The target is a periplasmic heavy metal sensor from Flavobacteriaceae.

Target sequence: MKYIFWIAIALCSFQAMGQDPYLQNSTQESEYISEEITKQYRGKMGMPVDQTTRFMNKIEEFVLRKQKIDAMDVPVSEKLDLLQQLSDQETAEMANILTRRQLRKYRRLKKKIQPVQVVVGEVED

Its binding site combines a helical patch with a valine-rich strand that runs into the acidic C-terminal tail. The starting design is a minibinder of 73 residues.

Starting sequence: GKLYKAVLYRPPDDSDIDYAEMKVFDEDVEGPSIYSNNGVVILFFKKSKIKNMSDEEVVAKAERFTGLPLKLQ

Folding the sequences together gives this model.
């Protein structure tokens, strides 16, 4: 069974080989996530290396912004709205990187690769 | 207001899985299931904590926690 729980653990997991885990995890985590996301798009959109690099850098920018929203202590309904707005902003900025045909593929693929979701670990009383 | 669709899955009592899962979908999603990947909220409930709750009671708890109006599917 594939739990979103494993994705959440991977996003929060830290490992540093002899480095400060807090500072390294902030940088390594976002790079790892953006690389994994980019892999899922790359072959389906036919991006050359330079375009892939620009795409991945933009993905990482939004991964960092999403992490800040995820960490906010706000109601689920507000967090969901903020994540939806963030997703729309990413698409708008991708229009500067992707061709019109690639952008159509990105918008379709995004529903599966980067769904707008709020994951609640365990509902408490 | 917008009414969201809720799908609740309870693992079997003899399963190693300790959590029930609820997926919440936009009202315009057709035929949502726990296996659909287009849910907008995913909630986990400890199986032991909801053992004696009806599905409607679990939905009510989810509504209070999320602030979203939910309809069980």
């Amino acid at each position: 069974m594939k739990y979103i729980f494993w994705i959440a653990i991977a996003l929060c997991s830290f490992q540093a080989m002899g480095q400060d885990p807090y500072l390294q995890n902030s940088t390594q985590e976002s790079e790892y996530i953006s690389e994994e996301i980019t892999k899922q798009y790359r072959g389906k959109m036919g991006m050359p290396v330079d375009q892939t690099t620009r795409f991945m850098n933009k993905i990482e920018e939004f991964v960092l912004r999403k992490q800040k929203i995820d960490a906010m202590d706000v109601p689920v309904s507000e967090k969901l709205d903020l994540l939806q707005q963030l997703s729309d902003q990413e698409t708008a900025e991708m229009a500067n990187i992707l061709t019109r045909r690639q952008l159509r593929k990105y918008r379709r693929l995004k529903k599966k690769i980067q769904p707008v979701q709020v994951v609640v670990g365990e509902v408490e009383d | 207001g917008k009414l969201y669709k809720a799908v609740l899955y309870r693992p079997p009592d003899d399963s190693d899985i300790d959590y029930a899962e609820m997926k919440v979908f936009d009202e315009d999603v057709e035929g949502p299931s726990i296996y659909s990947n287009n849910g907008v909220v995913i909630l986990f409930f400890k199986k032991s904590k909801i053992k004696n709750m009806s599905d409607e009671e679990v939905v009510a708890k989810a509504e209070r926690f999320t602030g979203l109006p939910l309809k069980l599917q």

The binder's third strand pairs with the target through backbone hydrogen bonds, from binder Val40, Ile42 and Phe44 to target Val118, Val120 and Val123. Binder Leu43, Phe45 and Phe65 gather around target Val123, while binder Val40, Val41, Thr66 and Leu68 cover the helical patch at target Val76, Ser77 and Leu80. Binder Lys49 and Lys61 form salt bridges with the tail. All structures and changes in binding described here are computed, and none is measured. Each variant is built from, and compared with, the best design so far.

## Variant 1

Asn37→Asp/Gly39→Ala/Phe44→Met is predicted to leave complex formation essentially unaffected. Binder Asp37 gains a salt bridge with target Lys112, Ala39 keeps the backbone hydrogen bond to target Gln117, and Met44 adds packing and a backbone bond with target Gly121. Binder Lys61, however, loses its packing against target Val123. The gains and losses may cancel, and the starting design is retained.

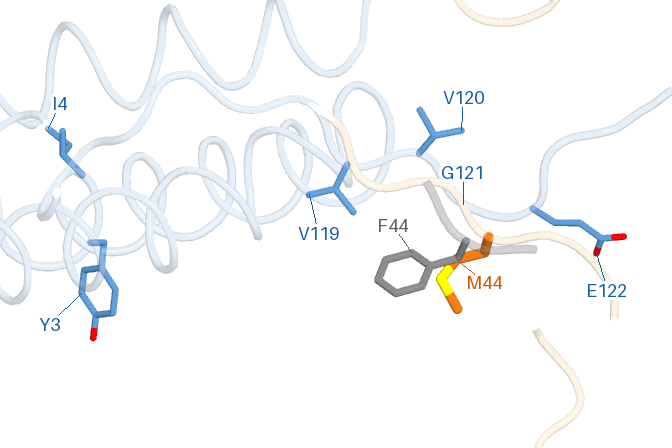
Phe44→Met near target Val119 to Glu122, with the old side chain in gray, the new one in orange and target residues in blue. Each close-up shows one of several predicted models, with close polar atoms joined by dashes; the text follows the consensus of the predictions, so the two can differ.

## Variant 2

Introducing Val40→Phe/Val41→Phe/Lys49→Asn is expected to lower binding sharply. The two strand valines previously rested against target Leu80 and Val76, and Lys49, in the first helix, paired with target Glu122 and Glu124. The variant cannot be placed reliably on the target. Crowding by two rings and the loss of a charge are both plausible causes, and the edits are dropped.

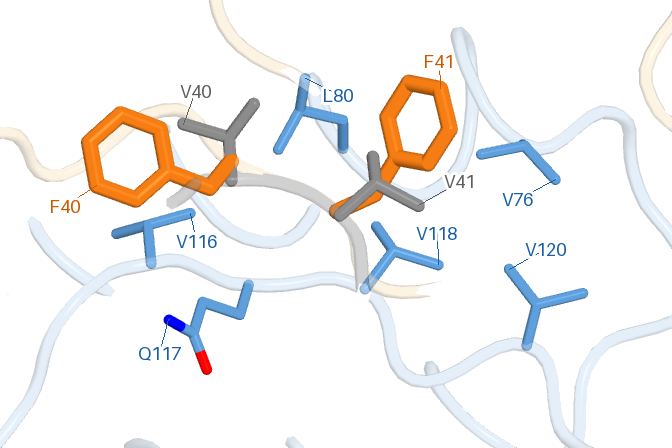
Val40→Phe/Val41→Phe with target Val76, Leu80 and Val118.

## Variant 3

If we introduce Phe45→Met/Lys61→Ile, the prediction is looser binding. On the strand, Met45 still contacts target Val123. In the second helix, Ile61 only grazes that valine and cannot replace the lysine's salt bridge to target Asp125. The lost charge pair may matter, although the two edits are not separated. Neither is kept.

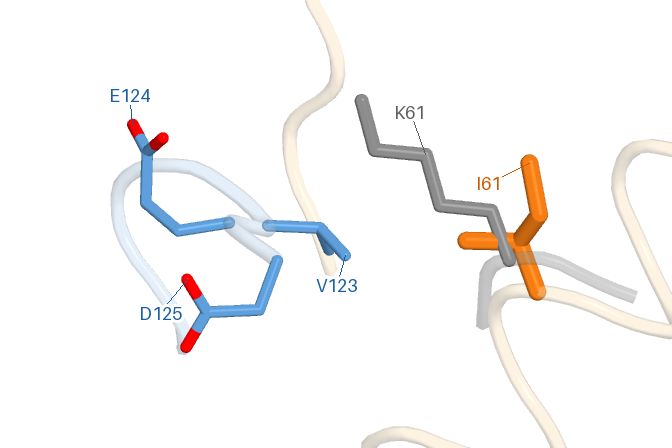
Lys61→Ile with target Val123, Glu124 and Asp125.

## Variant 4

The Val41→Met/Lys46→Arg change hurts predicted binding. Of these two strand residues, Val41 lay against target Val76, whereas Lys46 hardly reached target Glu122. The longer methionine may fit poorly beside the target helix, but there is no dependable structure to confirm this. The starting design stays.

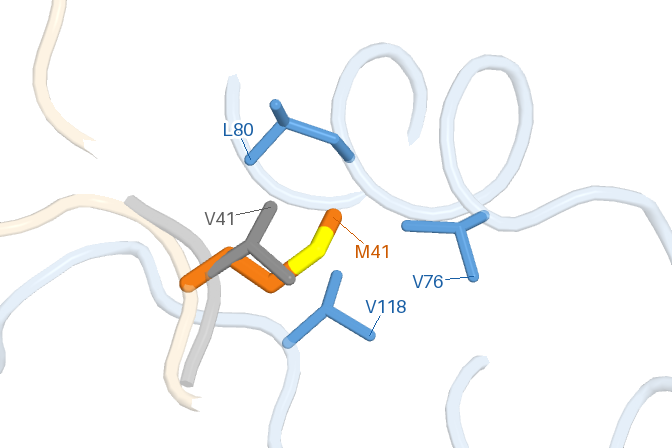
Val41→Met laid onto the earlier design's pose, with target Val76, Leu80 and Val118.

## Variant 5

As modelled, Gly39→Ala/Gly67→Lys renders the binder much stickier toward the target. Both positions lie in loops. Ala39 preserves the backbone bond to target Gln117, and Lys67 reaches target Pro75, where glycine made no lasting contact. Binder Thr66 also gains a backbone bond with target Ser77, and binder Ile42 and Leu68 gain packing against target Gln117 and Leu80, respectively.

Since Ala39 was also present in the neutral first variant, Lys67 is the likelier contributor, though it is not tested alone. Both edits are carried forward.

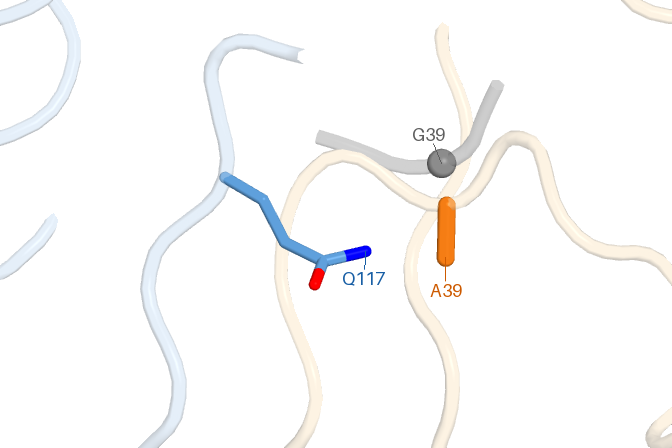
Gly39→Ala with target Gln117.

## Variant 6

Val41→Ser is predicted to favor complex formation. This strand position gives up nonpolar contact with target Val76 and Leu80 for a hydrogen bond to the backbone of target Val118. Binder Thr66 also gains a backbone bond with target Val76. A small hydroxyl side chain probably reinforces the strand pairing while leaving room for the target helix. Ser41 joins the best design so far.

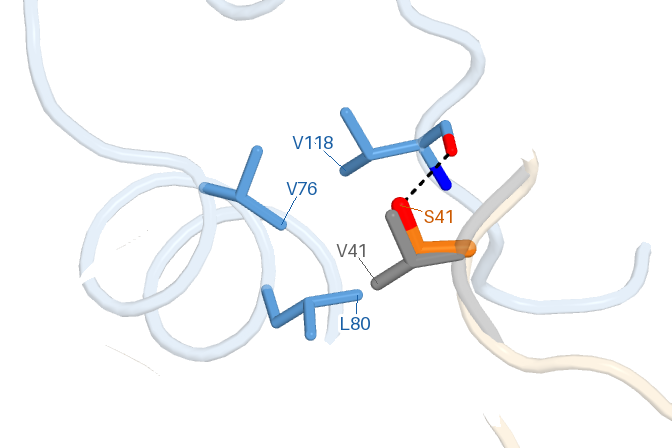
Val41→Ser with target Val76, Leu80 and Val118.

## Variant 7

Introducing Asp18→Pro/Phe65→His is expected to lower binding. Binder position 18, in a loop, has no persistent target contact before or after. In the second helix, His65 meets target Val120 and Val123 just as phenylalanine did. The contacts do not explain the decline, and the pair is discarded.

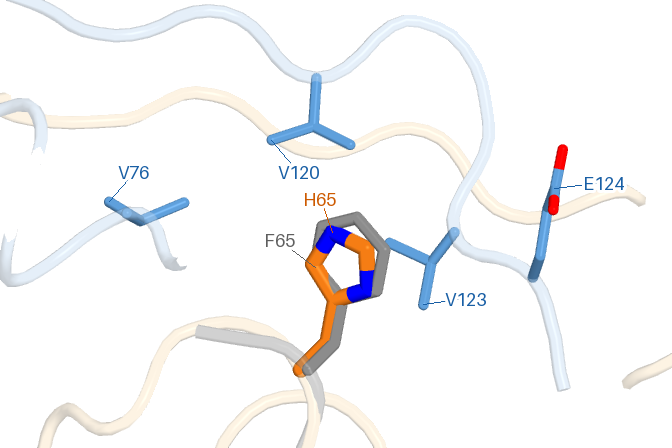
Phe65→His with target Val76, Val120, Val123 and Glu124.

## Variant 8

If we introduce Val40→Ile/Phe65→Pro, the computed result is far looser binding. The binder shifts, so that its residue 40 pairs with the backbone of target Glu122 instead of Val118. Pro65 loses the packing against target Val120 and Val123, and binder Phe44 loses its backbone bond to target Val120. Proline lacks an amide hydrogen and may distort the second helix, though the larger Ile40 could also contribute. Neither edit is retained.

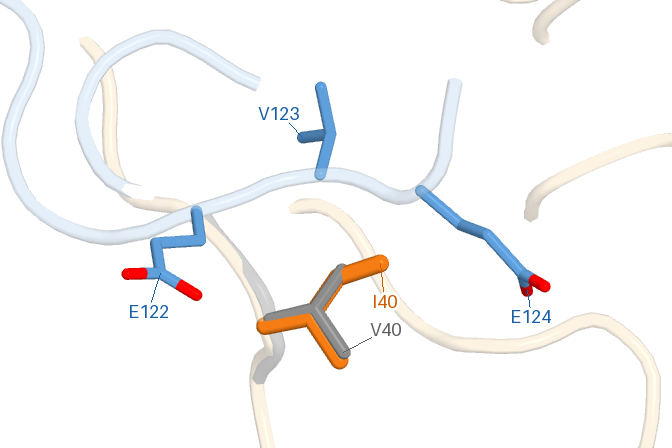
Val40→Ile with target Glu122, Val123 and Glu124, the old binder laid onto the new pose.

## Variant 9

The Phe45→His change severely hurts predicted binding. The phenyl ring on the binder's pairing strand lay against target Val123, and with histidine no reliable complex emerges. This single edit suggests that a more polar ring is poorly tolerated beside that valine. Phe45 stays.

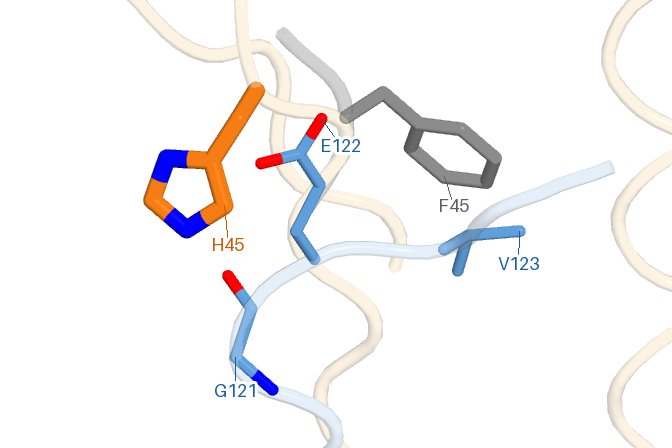
Phe45→His laid onto the earlier design's pose, with target Gly121, Glu122 and Val123.

## Variant 10

In the prediction, Asp18→Pro/Ile50→Val/Phe65→His makes the binder less sticky toward the target. Neither loop position 18 nor position 50 in the first helix engages the target, and His65 retains contact with target Val120 and Val123. Binder Ile42 loses its packing against target Val119, which hints at an indirect disturbance of the strand. The edits are set aside.

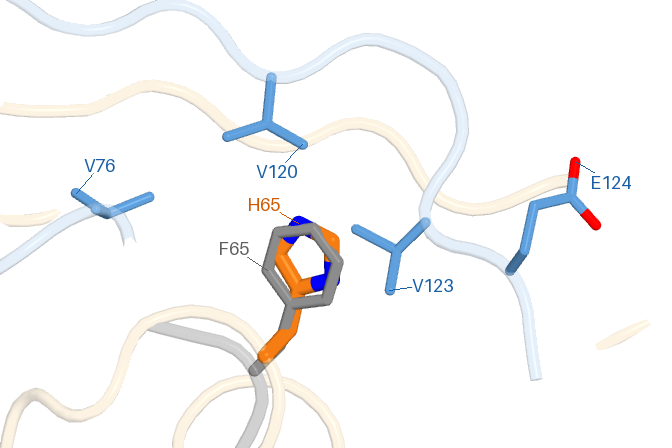
Phe65→His beside target Val76, Val120 and Val123.

## Variant 11

Phe44→Trp is predicted to strongly disfavor complex formation. Trp44 keeps the contact with target Gly121 and the backbone bond to target Val123, but loses packing against target Val119 and the backbone bond to target Val120. Binder Ile42 and Lys61 lose packing too. The larger indole appears too bulky to let the strands pair fully, and Phe44 is retained.

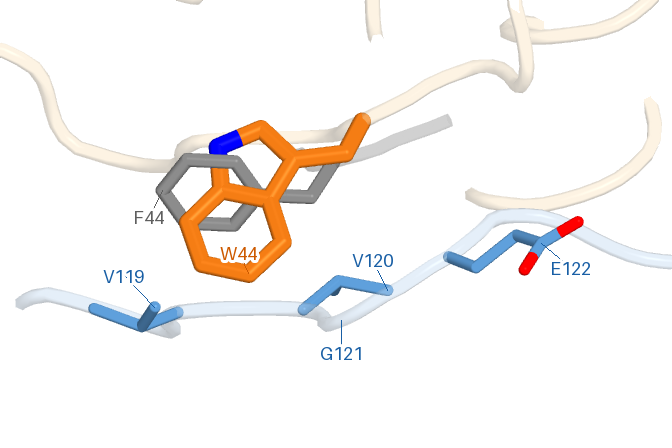
Phe44→Trp with target Val119, Val120, Gly121 and Glu122.

## Variant 12

Introducing Asp18→Pro/Phe65→His/Lys71→Leu lowers computed binding. Binder position 71, on the fourth strand, makes no sustained target contact, and neither does position 18. His65 still meets target Val120 and Val123, while binder Ile42 again loses target Val119. Every variant containing both Pro18 and His65 has declined, which implicates the pair without distinguishing its members. The best design so far is unchanged.

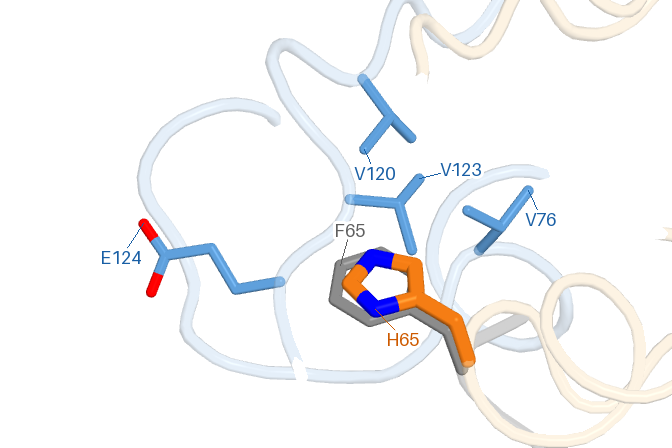
Phe65→His near target Val120, Val123 and Glu124.

## Variant 13

If we introduce Asn37→Asp/Phe65→His/Leu68→Ala, the prediction is tighter binding. Loop residue Asp37 makes no stable target contact, and His65 keeps target Val120 and Val123. Shortening loop residue 68 removes its packing against target Ser77 and Leu80, leaving a glancing contact with target Val76.

Elsewhere, binder Tyr4, Ser41 and Lys67 gain packing against target Val76, Val118 and Asp73, respectively. Binder Thr66 loses its hydrogen bonding to target Ser77, and binder Ile42 loses target Val119. The smaller Ala68 may let the binder resettle on the helical patch, but no edit is isolated. His65 is evidently tolerated here, so Pro18 becomes the likelier cause of the earlier declines. All three edits are carried forward.

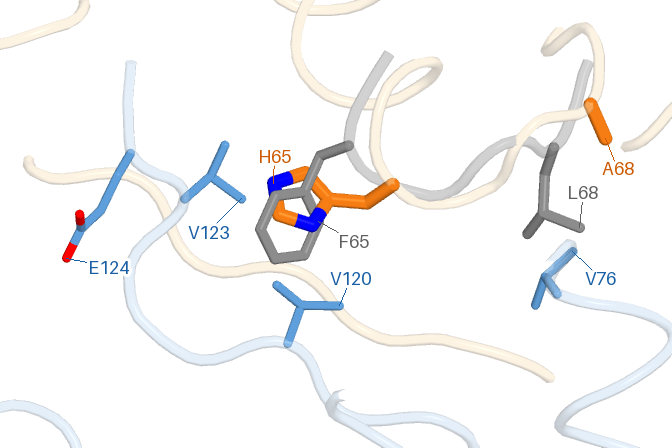
Phe65→His/Leu68→Ala with target Val76, Val120 and Val123, the old binder laid onto the new pose.

## Variant 14

The Phe44→Ser/Lys61→Val change is expected to hurt binding greatly. Ser44 maintains the backbone bonds to target Val120 and Val123 but no longer covers target Gly121. Val61 loses the salt bridge to target Asp125 and most contact with target Val123. Backbone pairing seems unable to compensate for these side-chain losses, and both edits are dropped.

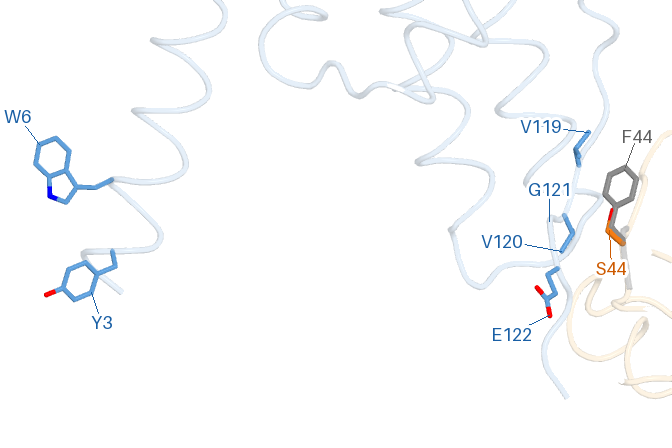
Phe44→Ser with target Tyr3, Trp6 and Val119 to Glu122.

## Variant 15

As modelled, Tyr4→Ile/Leu43→Ser/Arg64→His renders the binder far less sticky toward the target. Tyr4, on the first strand, had contacted target Val76, and Leu43, on the third, had spanned target Val120 and Val123. Helical Arg64 only brushed target Asp125. Loss of hydrophobic cover for the valines is a reasonable explanation, but the variant's placement is too uncertain to check. It is not kept.

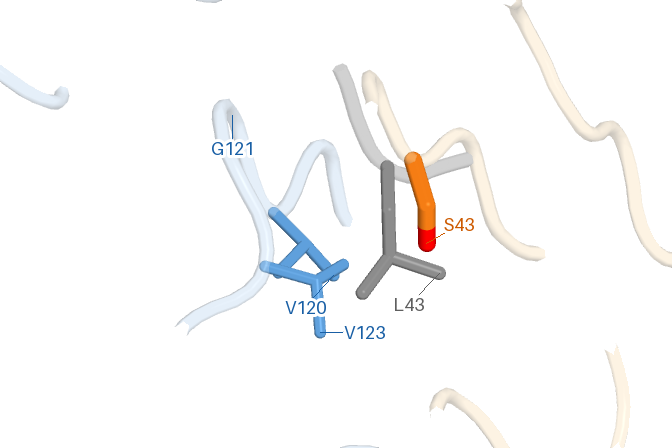
Leu43→Ser with target Val120, Gly121 and Val123.

## Variant 16

Leu43→Ile/Lys67→Leu is predicted to disfavor complex formation by a wide margin. Ile43 reaches target Val120 but no longer Val123, and neighboring binder Phe44 loses target Gly121. Leu67 still lies along target Asp73, Val74 and Pro75, but cannot form the lysine's salt bridge with Asp73. Altered branching on the strand, lost charge in the loop, or both may be responsible. Leu43 and Lys67 remain.

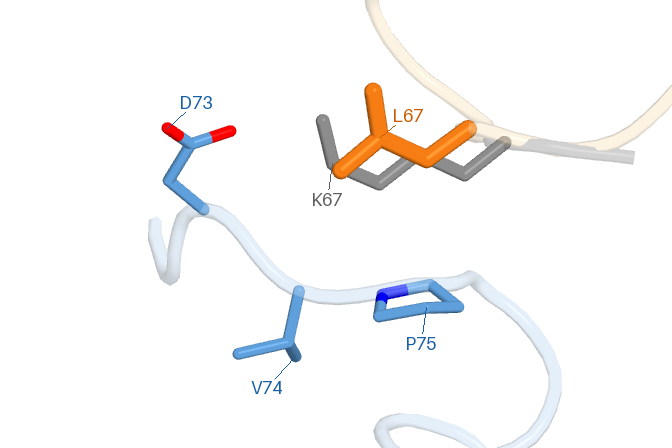
Lys67→Leu with target Asp73, Val74 and Pro75.

## Variant 17

Introducing Ser41→Phe/Lys49→Ile/Lys67→Met is expected to lower binding. The binder moves, and Phe41 contacts target Leu80 and Val116 in place of the serine's hydrogen bond to target Val118. Ile49 loses the salt bridge to target Glu122, and Met67 exchanges the one to target Asp73 for contact with target Ser77. The new packing apparently does not repay the lost polar interactions, and the edits are discarded.

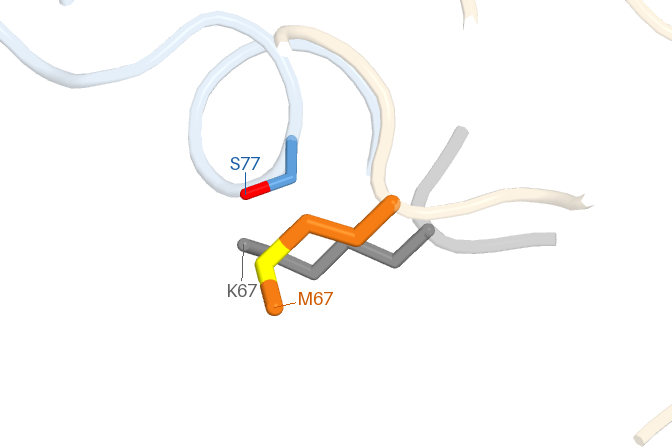
Lys67→Met with target Ser77, the old binder laid onto the new pose.

## Variant 18

If we introduce Ser41→Asp/Lys46→Tyr, the computed result is much looser binding. Ser41 had bonded to the backbone of target Val118, while Lys46 made only marginal contact with target Glu122. No trustworthy complex is obtained. Aspartate cannot donate a hydrogen bond as serine does and would put a charge near nonpolar residues, although Tyr46 may also contribute. Neither edit is kept.

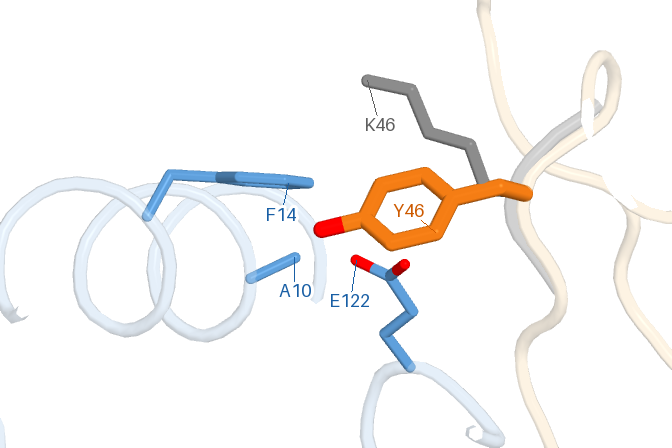
Lys46→Tyr laid onto the earlier design's pose, with target Ala10, Phe14 and Glu122.

## Final design and target preferences

The overall best is variant 13, which carries Asn37→Asp/Gly39→Ala/Val41→Ser/Phe65→His/Gly67→Lys/Leu68→Ala. Its interface is modelled with confidence, and it is predicted to bind far better than the starting design.

Final sequence: GKLYKAVLYRPPDDSDIDYAEMKVFDEDVEGPSIYSDNAVSILFFKKSKIKNMSDEEVVAKAERHTKAPLKLQ

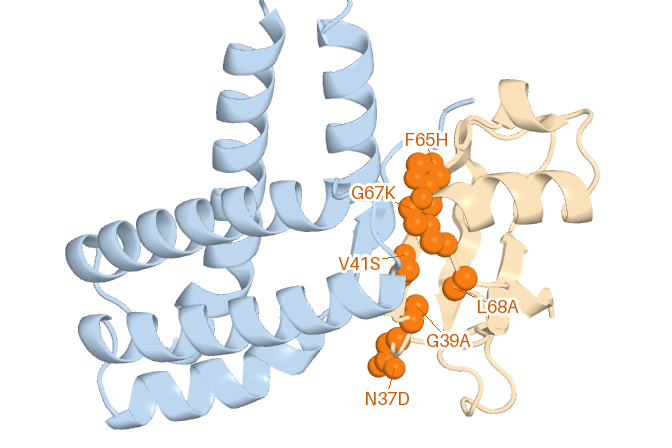
The final complex, with the target in pale blue, the binder in pale orange and side chains that differ from the start as orange spheres.

The predictions favor a binder strand whose residues 40, 42 and 44 pair with the backbone of target Val118, Val120 and Val123. Single edits give the clearest side-chain preferences on this strand: a small hydrogen-bonding serine over valine at 41, phenylalanine over tryptophan at 44, and nonpolar phenylalanine over histidine at 45.

Evidence from combined edits is less direct. It favors leucine at binder position 43 and a ring at 65 to cover target Val120 and Val123, with lysines at 49, 61 and 67 facing target Glu122, Asp125 and Asp73. Binder Tyr4, Val40 and Thr66 hold the helical patch, and a small residue suffices at 68.

The predictions argue against bulky or acidic residues at binder position 41, much larger or smaller ones at 44, polar ones at 43 and 45, proline at 18 or 65, and uncharged replacements for the three salt-bridging lysines.